# Nanobody variants against a Dabb family protein

The target is a bacterial Dabb family protein.

Target sequence: MLSHIVLFWLKPELTETEVQAFREGLEALKTIPTTRGVYIGTPAPTAPRPVIDTSYSIGITVLFDSIADHDAYQVHPAHQGFLKRFGNCWSKVLIYDFM

Starting nanobody, numbered sequentially along the chain: QVQLQESGGGLVQAGGSLRLSCAASGYGFSEYNMAWYRQAPGKEREFVAAIARSGVAFYADSVKGRFTISRDNAKNTVYLQMNSLKPEDTAVYYCAAFIQSERNTYDYWGQGTQVTVSS

A model of the two together, with the target as the first chain:
Amino acid sequence: MLSHIVLFWLKPELTETEVQAFREGLEALKTIPTTRGVYIGTPAPTAPRPVIDTSYSIGITVLFDSIADHDAYQVHPAHQGFLKRFGNCWSKVLIYDFM
Amino acid sequence: QVQLQESGGGLVQAGGSLRLSCAASGYGFSEYNMAWYRQAPGKEREFVAAIARSGVAFYADSVKGRFTISRDNAKNTVYLQMNSLKPEDTAVYYCAAFIQSERNTYDYWGQGTQVTVSS
Repeated sequence: MLSHIVLFWLKPELTETEVQAFREGLEALKTIPTTRGVYIGTPAPTAPRPVIDTSYSIGITVLFDSIADHDAYQVHPAHQGFLKRFGNCWSKVLIYDFM
Repeated sequence: QVQLQESGGGLVQAGGSLRLSCAASGYGFSEYNMAWYRQAPGKEREFVAAIARSGVAFYADSVKGRFTISRDNAKNTVYLQMNSLKPEDTAVYYCAAFIQSERNTYDYWGQGTQVTVSS
């Protein structure tokens, strides 16, 4: 089981409509058949602690059965379409891959 | 930056085979994810197959089991072996290369090669 965690810092000049379109774009990744699960959200309102980083705008967790399923996800046309449409929306992205 | 040139298209009878080649020139071929798309007259361009830089492949349902994508990094070339061709496979086939950086995504496209499958 591979956990693929992506945290996005969206550009501050994005409008509310553009932020919503970005979120809908992430939701469309749920259609990719090589994933075990796709979960999207914003920083959760858990009690603040110094070790909790809430500076990101939106995050996505993608679970895969294997690295091969991850690689197939990366080249899937829905994923490529997301990158083409929204690849200019963030100022920073951070990825954690663990298994 | 990469430039792409497709070859190997032509006229073939239904049930036949063709192998398309896509030669890449320029920098860093091994860093790119590669794909084949096709466009029939009056239709939108559609996905056919992709191969990750790792060699993992993914296929559209309509070609799975009949087409095989492969890459040869030493020759800077991606291939599409097309078997059991059908008239509905008739299209212009485009090679594409994709790379994602931390802040940008780039895609590069070839000029296309015509494949015509006669009944």

Every binding outcome here is computed from structures that are themselves predicted; nothing is measured.

## 1. I51T and T105G

Do I51T and T105G impair binding relative to the starting nanobody, the first working design?

Prediction: Yes, binding is impaired. In the binder, Ile51 of CDR2 only grazes target Val75, while Thr105 of CDR3 rests against target Leu83. The variant cannot be placed reliably on the target. Glycine has no side chain to offer that leucine, which may matter, but the two changes cannot be judged separately.

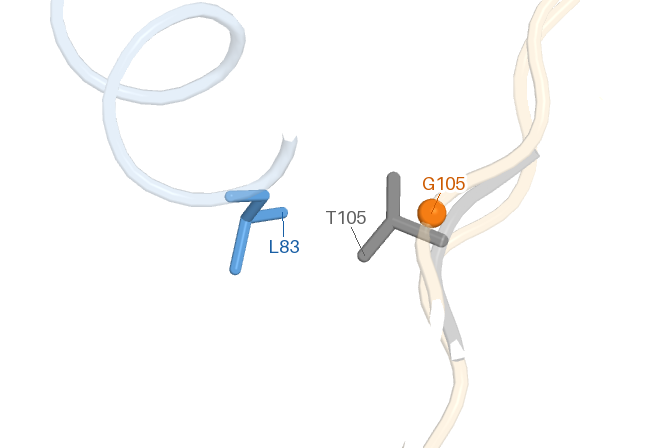
T105G beside target Leu83, with the old side chain in gray, the new residue in orange and the target in blue. Each close-up shows one of several predicted models, with close polar atoms joined by dashes; the text follows the consensus of the predictions, so the two can differ.

## 2. V56R and R103W

Should the variant with V56R and R103W bind worse than the working design?

Prediction: Yes, far worse. Binder Val56 in CDR2 lies against Ala68, Asp71 and Ala72 on a target helix, and binder Arg103 in CDR3 hydrogen-bonds to the backbone of target Ser91. No dependable complex emerges after the changes. Arginine may be too long for the valine's place, and tryptophan may lose the backbone bond; either could be responsible.

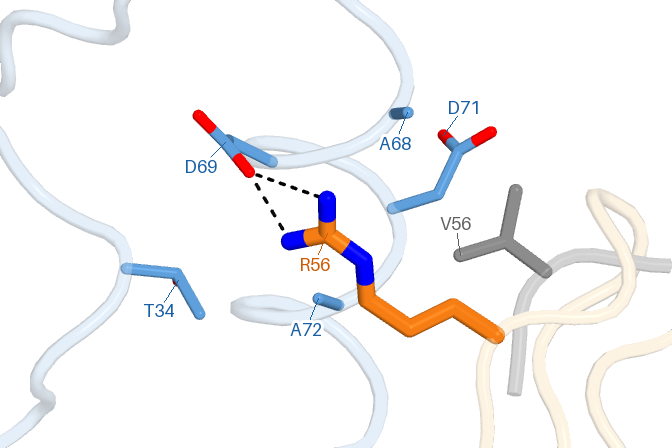
V56R with target Ala68, Asp71 and Ala72.

## 3. F58H

Is binding preserved, improved or reduced following F58H?

Prediction: Greatly reduced. Binder Phe58 in CDR2 sits against target His76 and Pro77, and with histidine the binding arrangement becomes uncertain. Histidine keeps a ring but is more polar, which suggests that this patch prefers a nonpolar partner.

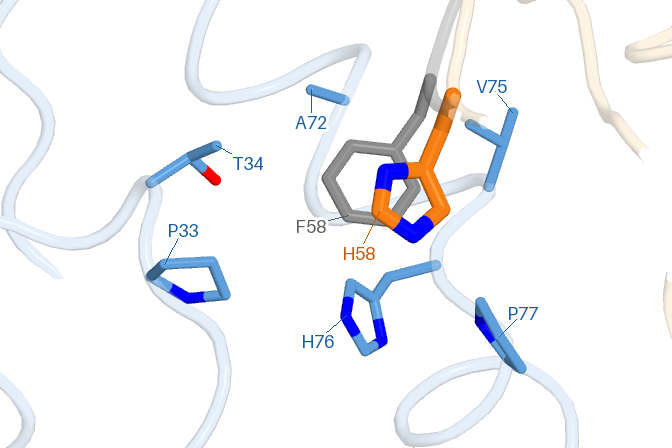
F58H with target Val75, His76 and Pro77.

## 4. N104G and T105L

How do N104G and T105L affect recognition of the target?

Prediction: Recognition improves greatly. In the binder's CDR3, Asn104 brushes target Asn88, whereas Gly104 lightly touches target Leu83, Gly87 and Trp90. Binder Thr105 meets only target Leu83, but Leu105 spreads across Gln80, Leu83 and Lys84 of that helix. Binder Phe58 also gains contact with target Thr34.

Leucine probably buries more surface, and glycine may let the loop settle closer, though neither earns the credit alone. Both changes enter the working design.

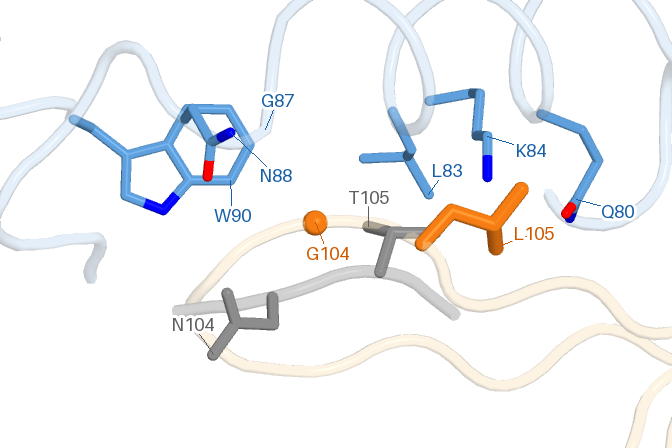
N104G and T105L with target Gln80, Leu83, Lys84, Gly87, Asn88 and Trp90.

## 5. A50I

Is the A50I variant worse at binding than the working design?

Prediction: Yes, much worse. The methyl group of binder Ala50, in CDR2, meets target Val75. The isoleucine variant finds no convincing placement. Both residues are nonpolar, so the likely difficulty is fitting a larger, branched side chain into this space.

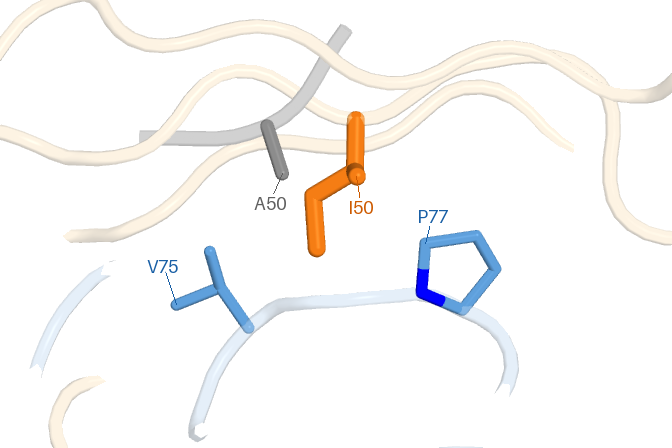
A50I with target Val75 and Pro77.

## 6. G104R

Does G104R impair binding to the target?

Prediction: Yes, severely. Binder Gly104 skims target Leu83, Gly87 and Trp90, and the arginine variant yields no trustworthy arrangement. A long, charged side chain may crowd this spot, or the loop may need the backbone freedom that glycine allows.

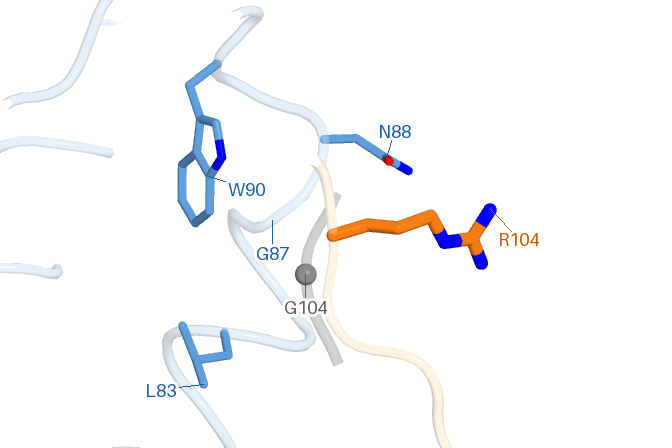
G104R with target Leu83, Gly87, Asn88 and Trp90.

## 7. A50F

In choosing which designs to keep, should we expect A50F to bind worse than the working design?

Prediction: Yes, far worse. An aromatic ring replaces the small side chain with which binder Ala50 touches target Val75, and the complex can no longer be modelled with confidence. As with isoleucine, lack of room is a plausible cause.

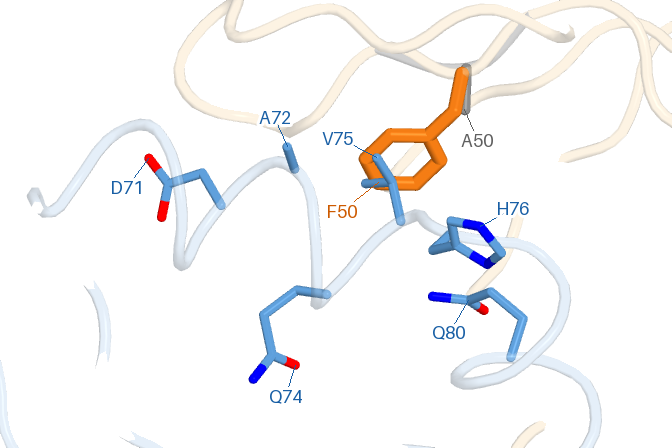
A50F laid onto the working design's pose, with target Gln74, Val75, His76 and Gln80.

## 8. Q100N

Does Q100N leave binding preserved, improved or reduced?

Prediction: Improved. Binder Gln100 in CDR3 leans on target Leu83. Asn100 keeps that contact and adds hydrogen bonds to the backbone and side chain of target Gln74, and to target Gln80. Shortening the side chain by one carbon appears to put its amide where these polar partners can reach it. Q100N joins the working design.

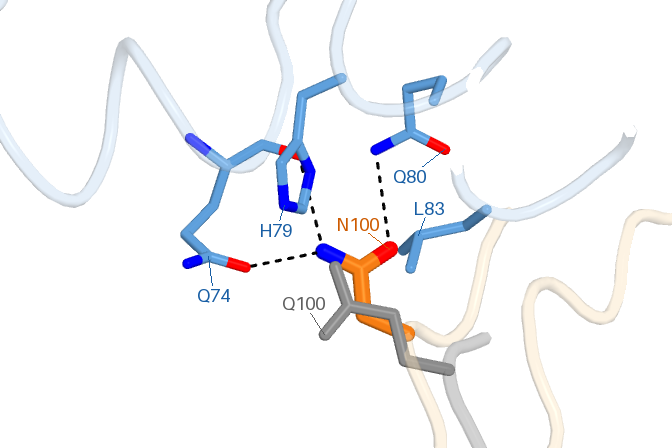
Q100N with target Gln74, His79, Gln80 and Leu83.

## 9. N100L and E102A

What do N100L and E102A mean for how well the binder recognises the target?

Prediction: Recognition suffers badly. Binder Leu100 still touches target Leu83 but cannot make asparagine's hydrogen bonds to target Gln74 and Gln80. Binder Ala102 keeps the backbone hydrogen bond that Glu102 makes with target Trp90, while binder Phe58 loses target Thr34. The missing amide is the likelier explanation, although E102A may contribute.

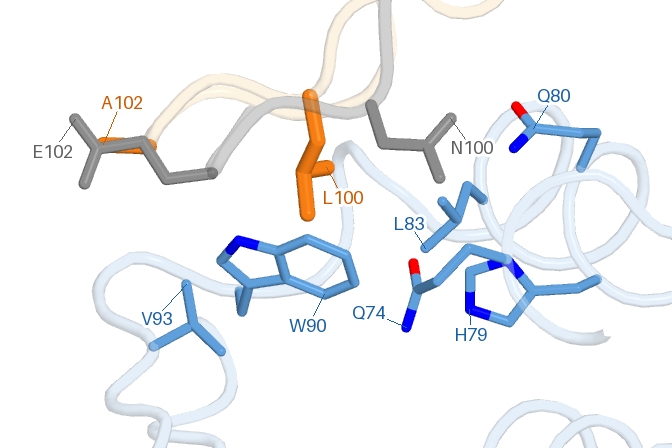
N100L and E102A with target Gln74, Gln80, Leu83 and Trp90.

## 10. F58Q

Is the F58Q variant a poorer binder than the working design?

Prediction: Yes, poorer. Binder Phe58 at this stage covers target Pro33, Thr34, His76 and Pro77, of which Gln58 reaches only His76. Binder Asp107 also stops packing against target Lys84. Like histidine, polar glutamine seems ill suited to this patch.

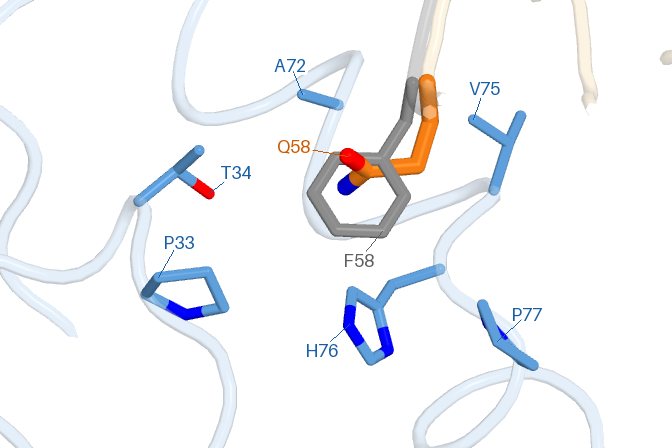
F58Q with target Pro33, Thr34, His76 and Pro77.

## 11. S54G and N100T

Do S54G and N100T together impair binding?

Prediction: Yes, strongly. Binder Ser54 in CDR2 hydrogen-bonds to target Asp71, whereas Gly54 makes no consistent contact. Binder Thr100 stays against target Leu83 but lacks the bonds of Asn100 to target Gln74 and Gln80. Hydrogen bonds disappear at two separate sites, and the share of each in the decline is unknown.

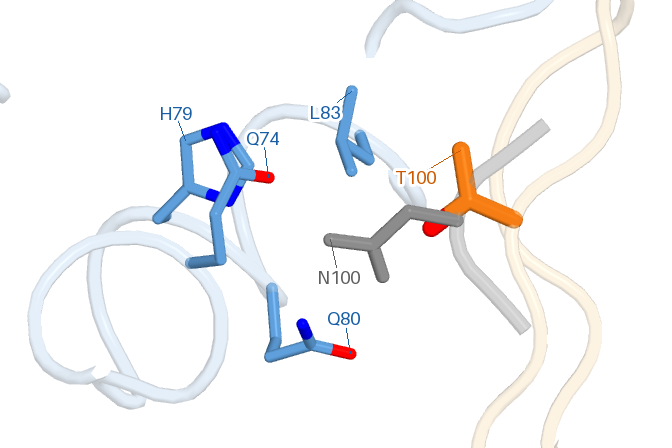
N100T with target Gln74, His79, Gln80 and Leu83.

## 12. F58V

Should the F58V variant bind the target worse than the working design?

Prediction: No, it should bind better. Binder Val58 trades the ring's contacts with target Pro33, Thr34, His76 and Pro77 for contacts with target Ala72 and Val75. Binder Tyr37, in the framework, gains a hydrogen bond to target Gln80, and binder Phe98 reaches target Val75. In exchange, binder Asn100 loses its bond to target Gln80, and binder Asp107 its packing against target Lys84, though that pair forms a salt bridge.

A smaller side chain that stays nonpolar may let the binder settle more snugly around target Val75. F58V is carried into the working design.

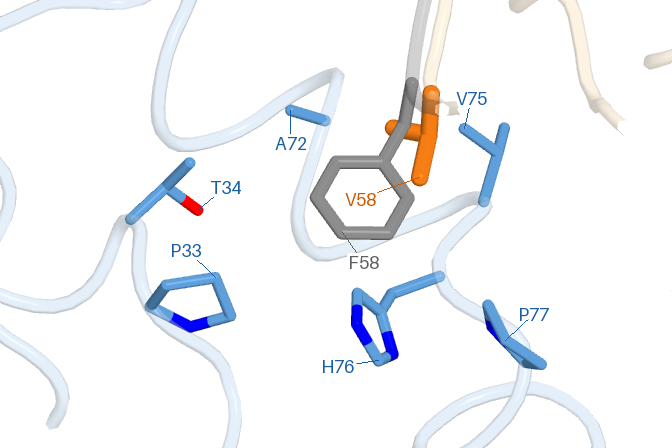
F58V with target Pro33, Thr34, Ala72, Val75, His76 and Pro77.

## 13. S54D

Is binding preserved, improved or reduced after S54D?

Prediction: Reduced. Binder Ser54 hydrogen-bonds to target Asp71. Asp54 still touches that residue, but puts one negative charge beside another. Exchanging a hydrogen bond for repulsion probably accounts for the loss.

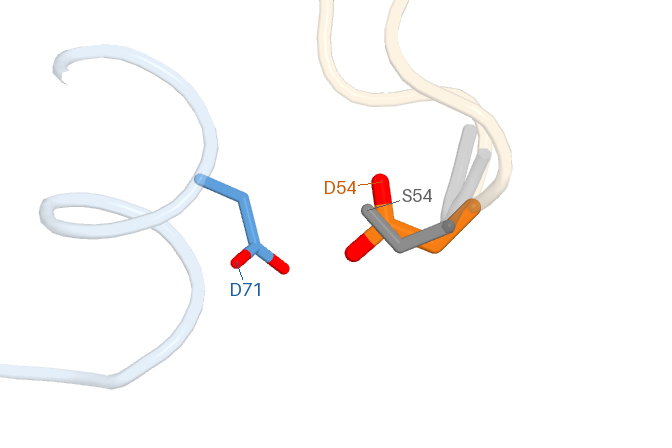
S54D with target Asp71.

## 14. A52F

What effect does A52F have on recognition of the target?

Prediction: Recognition suffers greatly. Binder Ala52 in CDR2 sits against target Val75, as binder Ala50 does. With phenylalanine, no reliable binding position is found, presumably because the ring cannot fit where a methyl group does.

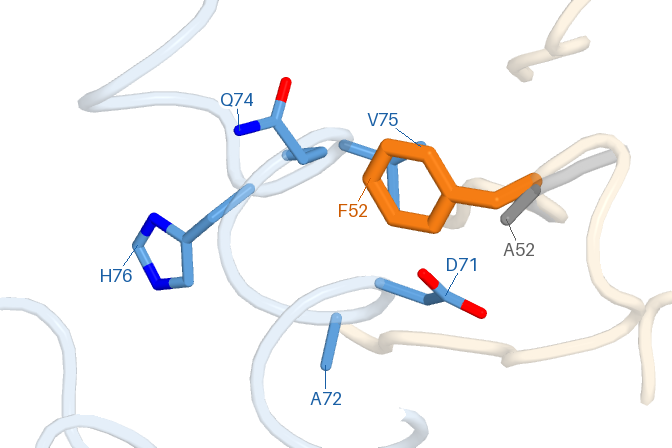
A52F laid onto the working design's pose, with target Asp71, Ala72, Gln74 and Val75.

## 15. A50I

With Val58 and Asn100 now in the binder, is the A50I variant worse than the working design?

Prediction: Yes, it binds worse. Binder Ile50 keeps alanine's contact with target Val75, but binder Val58 and Phe98 both lose theirs, and binder Tyr37 no longer bonds to target Gln80. The extra bulk seems to hold the target away from neighbouring side chains.

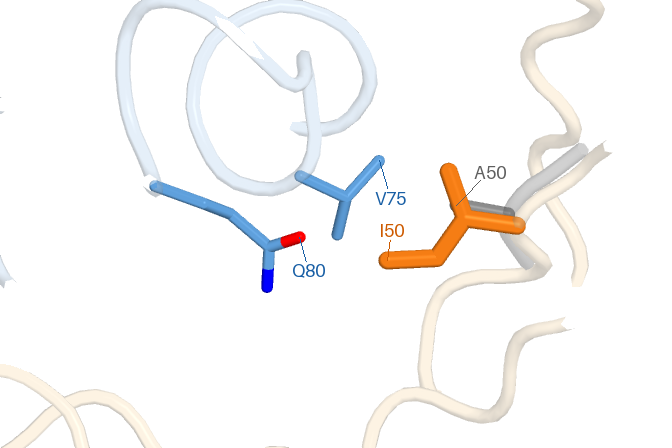
A50I with target Val75 and Gln80.

## 16. S54G and G104S

Does combining S54G with G104S impair binding?

Prediction: Yes, by a wide margin. Binder position 54 again loses its bond to target Asp71. Binder Ser104 grazes target Gly87 and Asn88, where glycine grazes Leu83, Gly87 and Trp90. Target Gln80 switches its hydrogen bond from binder Tyr37 to binder Asn100, and binder Leu105 loses target Lys84. Both the missing hydroxyl at 54 and a shifted CDR3 may contribute.

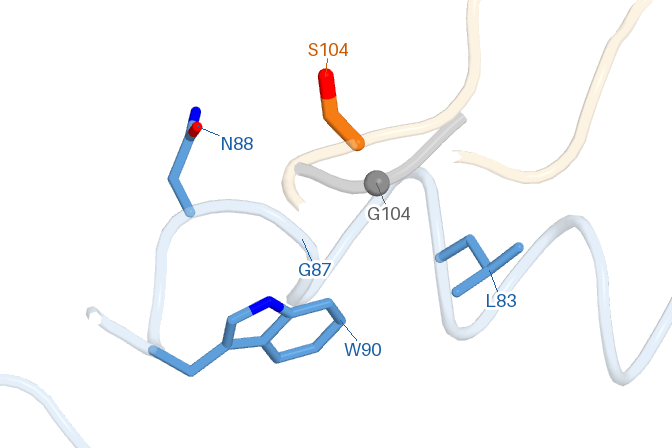
G104S with target Leu83, Gly87, Asn88 and Trp90.

## 17. A52L

Should we expect A52L to bind worse than the working design?

Prediction: Yes, much worse. Binder Ala52 touches target Val75, but the variant docks differently, with Leu52 against target Glu27 and Ala28. As with phenylalanine, the original arrangement appears to have no space for the larger side chain.

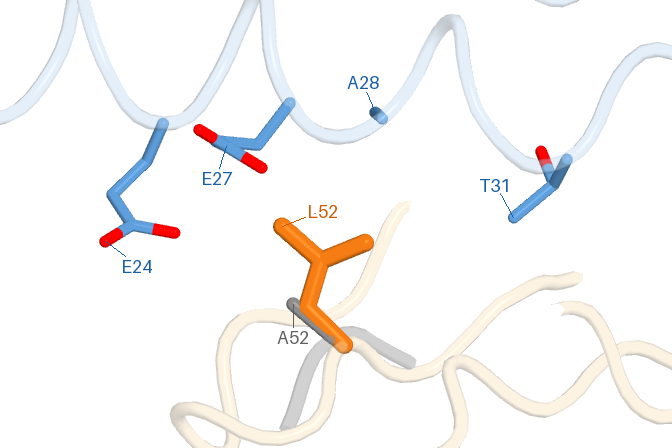
A52L with target Glu24, Glu27, Ala28 and Thr31, the earlier binder laid onto the variant's pose.

## 18. F98M and L105F

Is binding preserved, improved or reduced following F98M and L105F?

Prediction: Sharply reduced. In the binder's CDR3, Phe98 touches target Val75 and Gln80, while Met98 keeps only Gln80. Binder Phe105 meets target Gln80, Leu83 and Lys84, just as leucine does. Binder Asp107 gains packing against target Lys84, but the hydrogen bonds from binder Tyr37 to target Gln80 and from binder Asn100 to target Gln74 vanish. Either change could be displacing these polar groups.

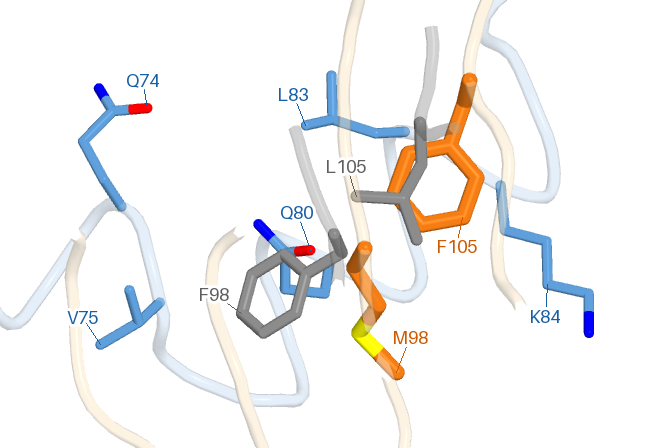
F98M and L105F with target Gln74, Val75, Gln80, Leu83 and Lys84.

## What does this target want from a binder?

The best variant of the series carries F58V, Q100N, N104G and T105L. It is predicted to bind far better than the starting nanobody, with a confidently modelled interface.

Final sequence: QVQLQESGGGLVQAGGSLRLSCAASGYGFSEYNMAWYRQAPGKEREFVAAIARSGVAVYADSVKGRFTISRDNAKNTVYLQMNSLKPEDTAVYYCAAFINSERGLYDYWGQGTQVTVSS

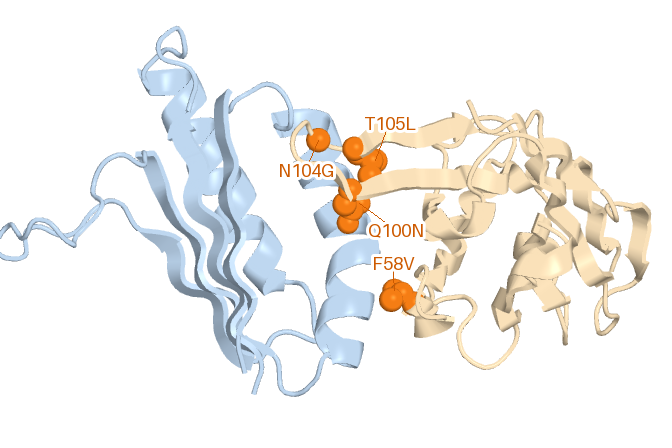
The whole final complex, with the target pale blue, the binder pale orange and the side chains that differ from the start as orange spheres.

The predictions favor a close fit around target Val75, supplied by binder Asn33, Ala50, Ala52, Val58 and Phe98. Binder positions 50 and 52 do best small, and 58 nonpolar, with valine ahead of phenylalanine. Alongside them, binder Val56 covers target Ala68, Asp71 and Ala72, and binder Phe47 meets target Pro77. In CDR3, the favored pairing is a flexible Gly104 with an aliphatic Leu105 lying across target Gln80, Leu83 and Lys84.

They also favor well-placed polar groups: the hydroxyl of binder Ser54 at target Asp71, and the short amide of binder Asn100 at target Gln74. The modelled interface further links binder Tyr37 to target Gln80, binder Asp107 to target Lys84 and, through a backbone bond, binder Glu102 to target Trp90.

In the binder, the predictions argue against bulk at 50 or 52, histidine or glutamine at 58, negative charge at 54 and arginine at 104. Glycine at 54, leucine or threonine at 100, and the pairs V56R with R103W and F98M with L105F also fare poorly, though that evidence comes only from combined changes.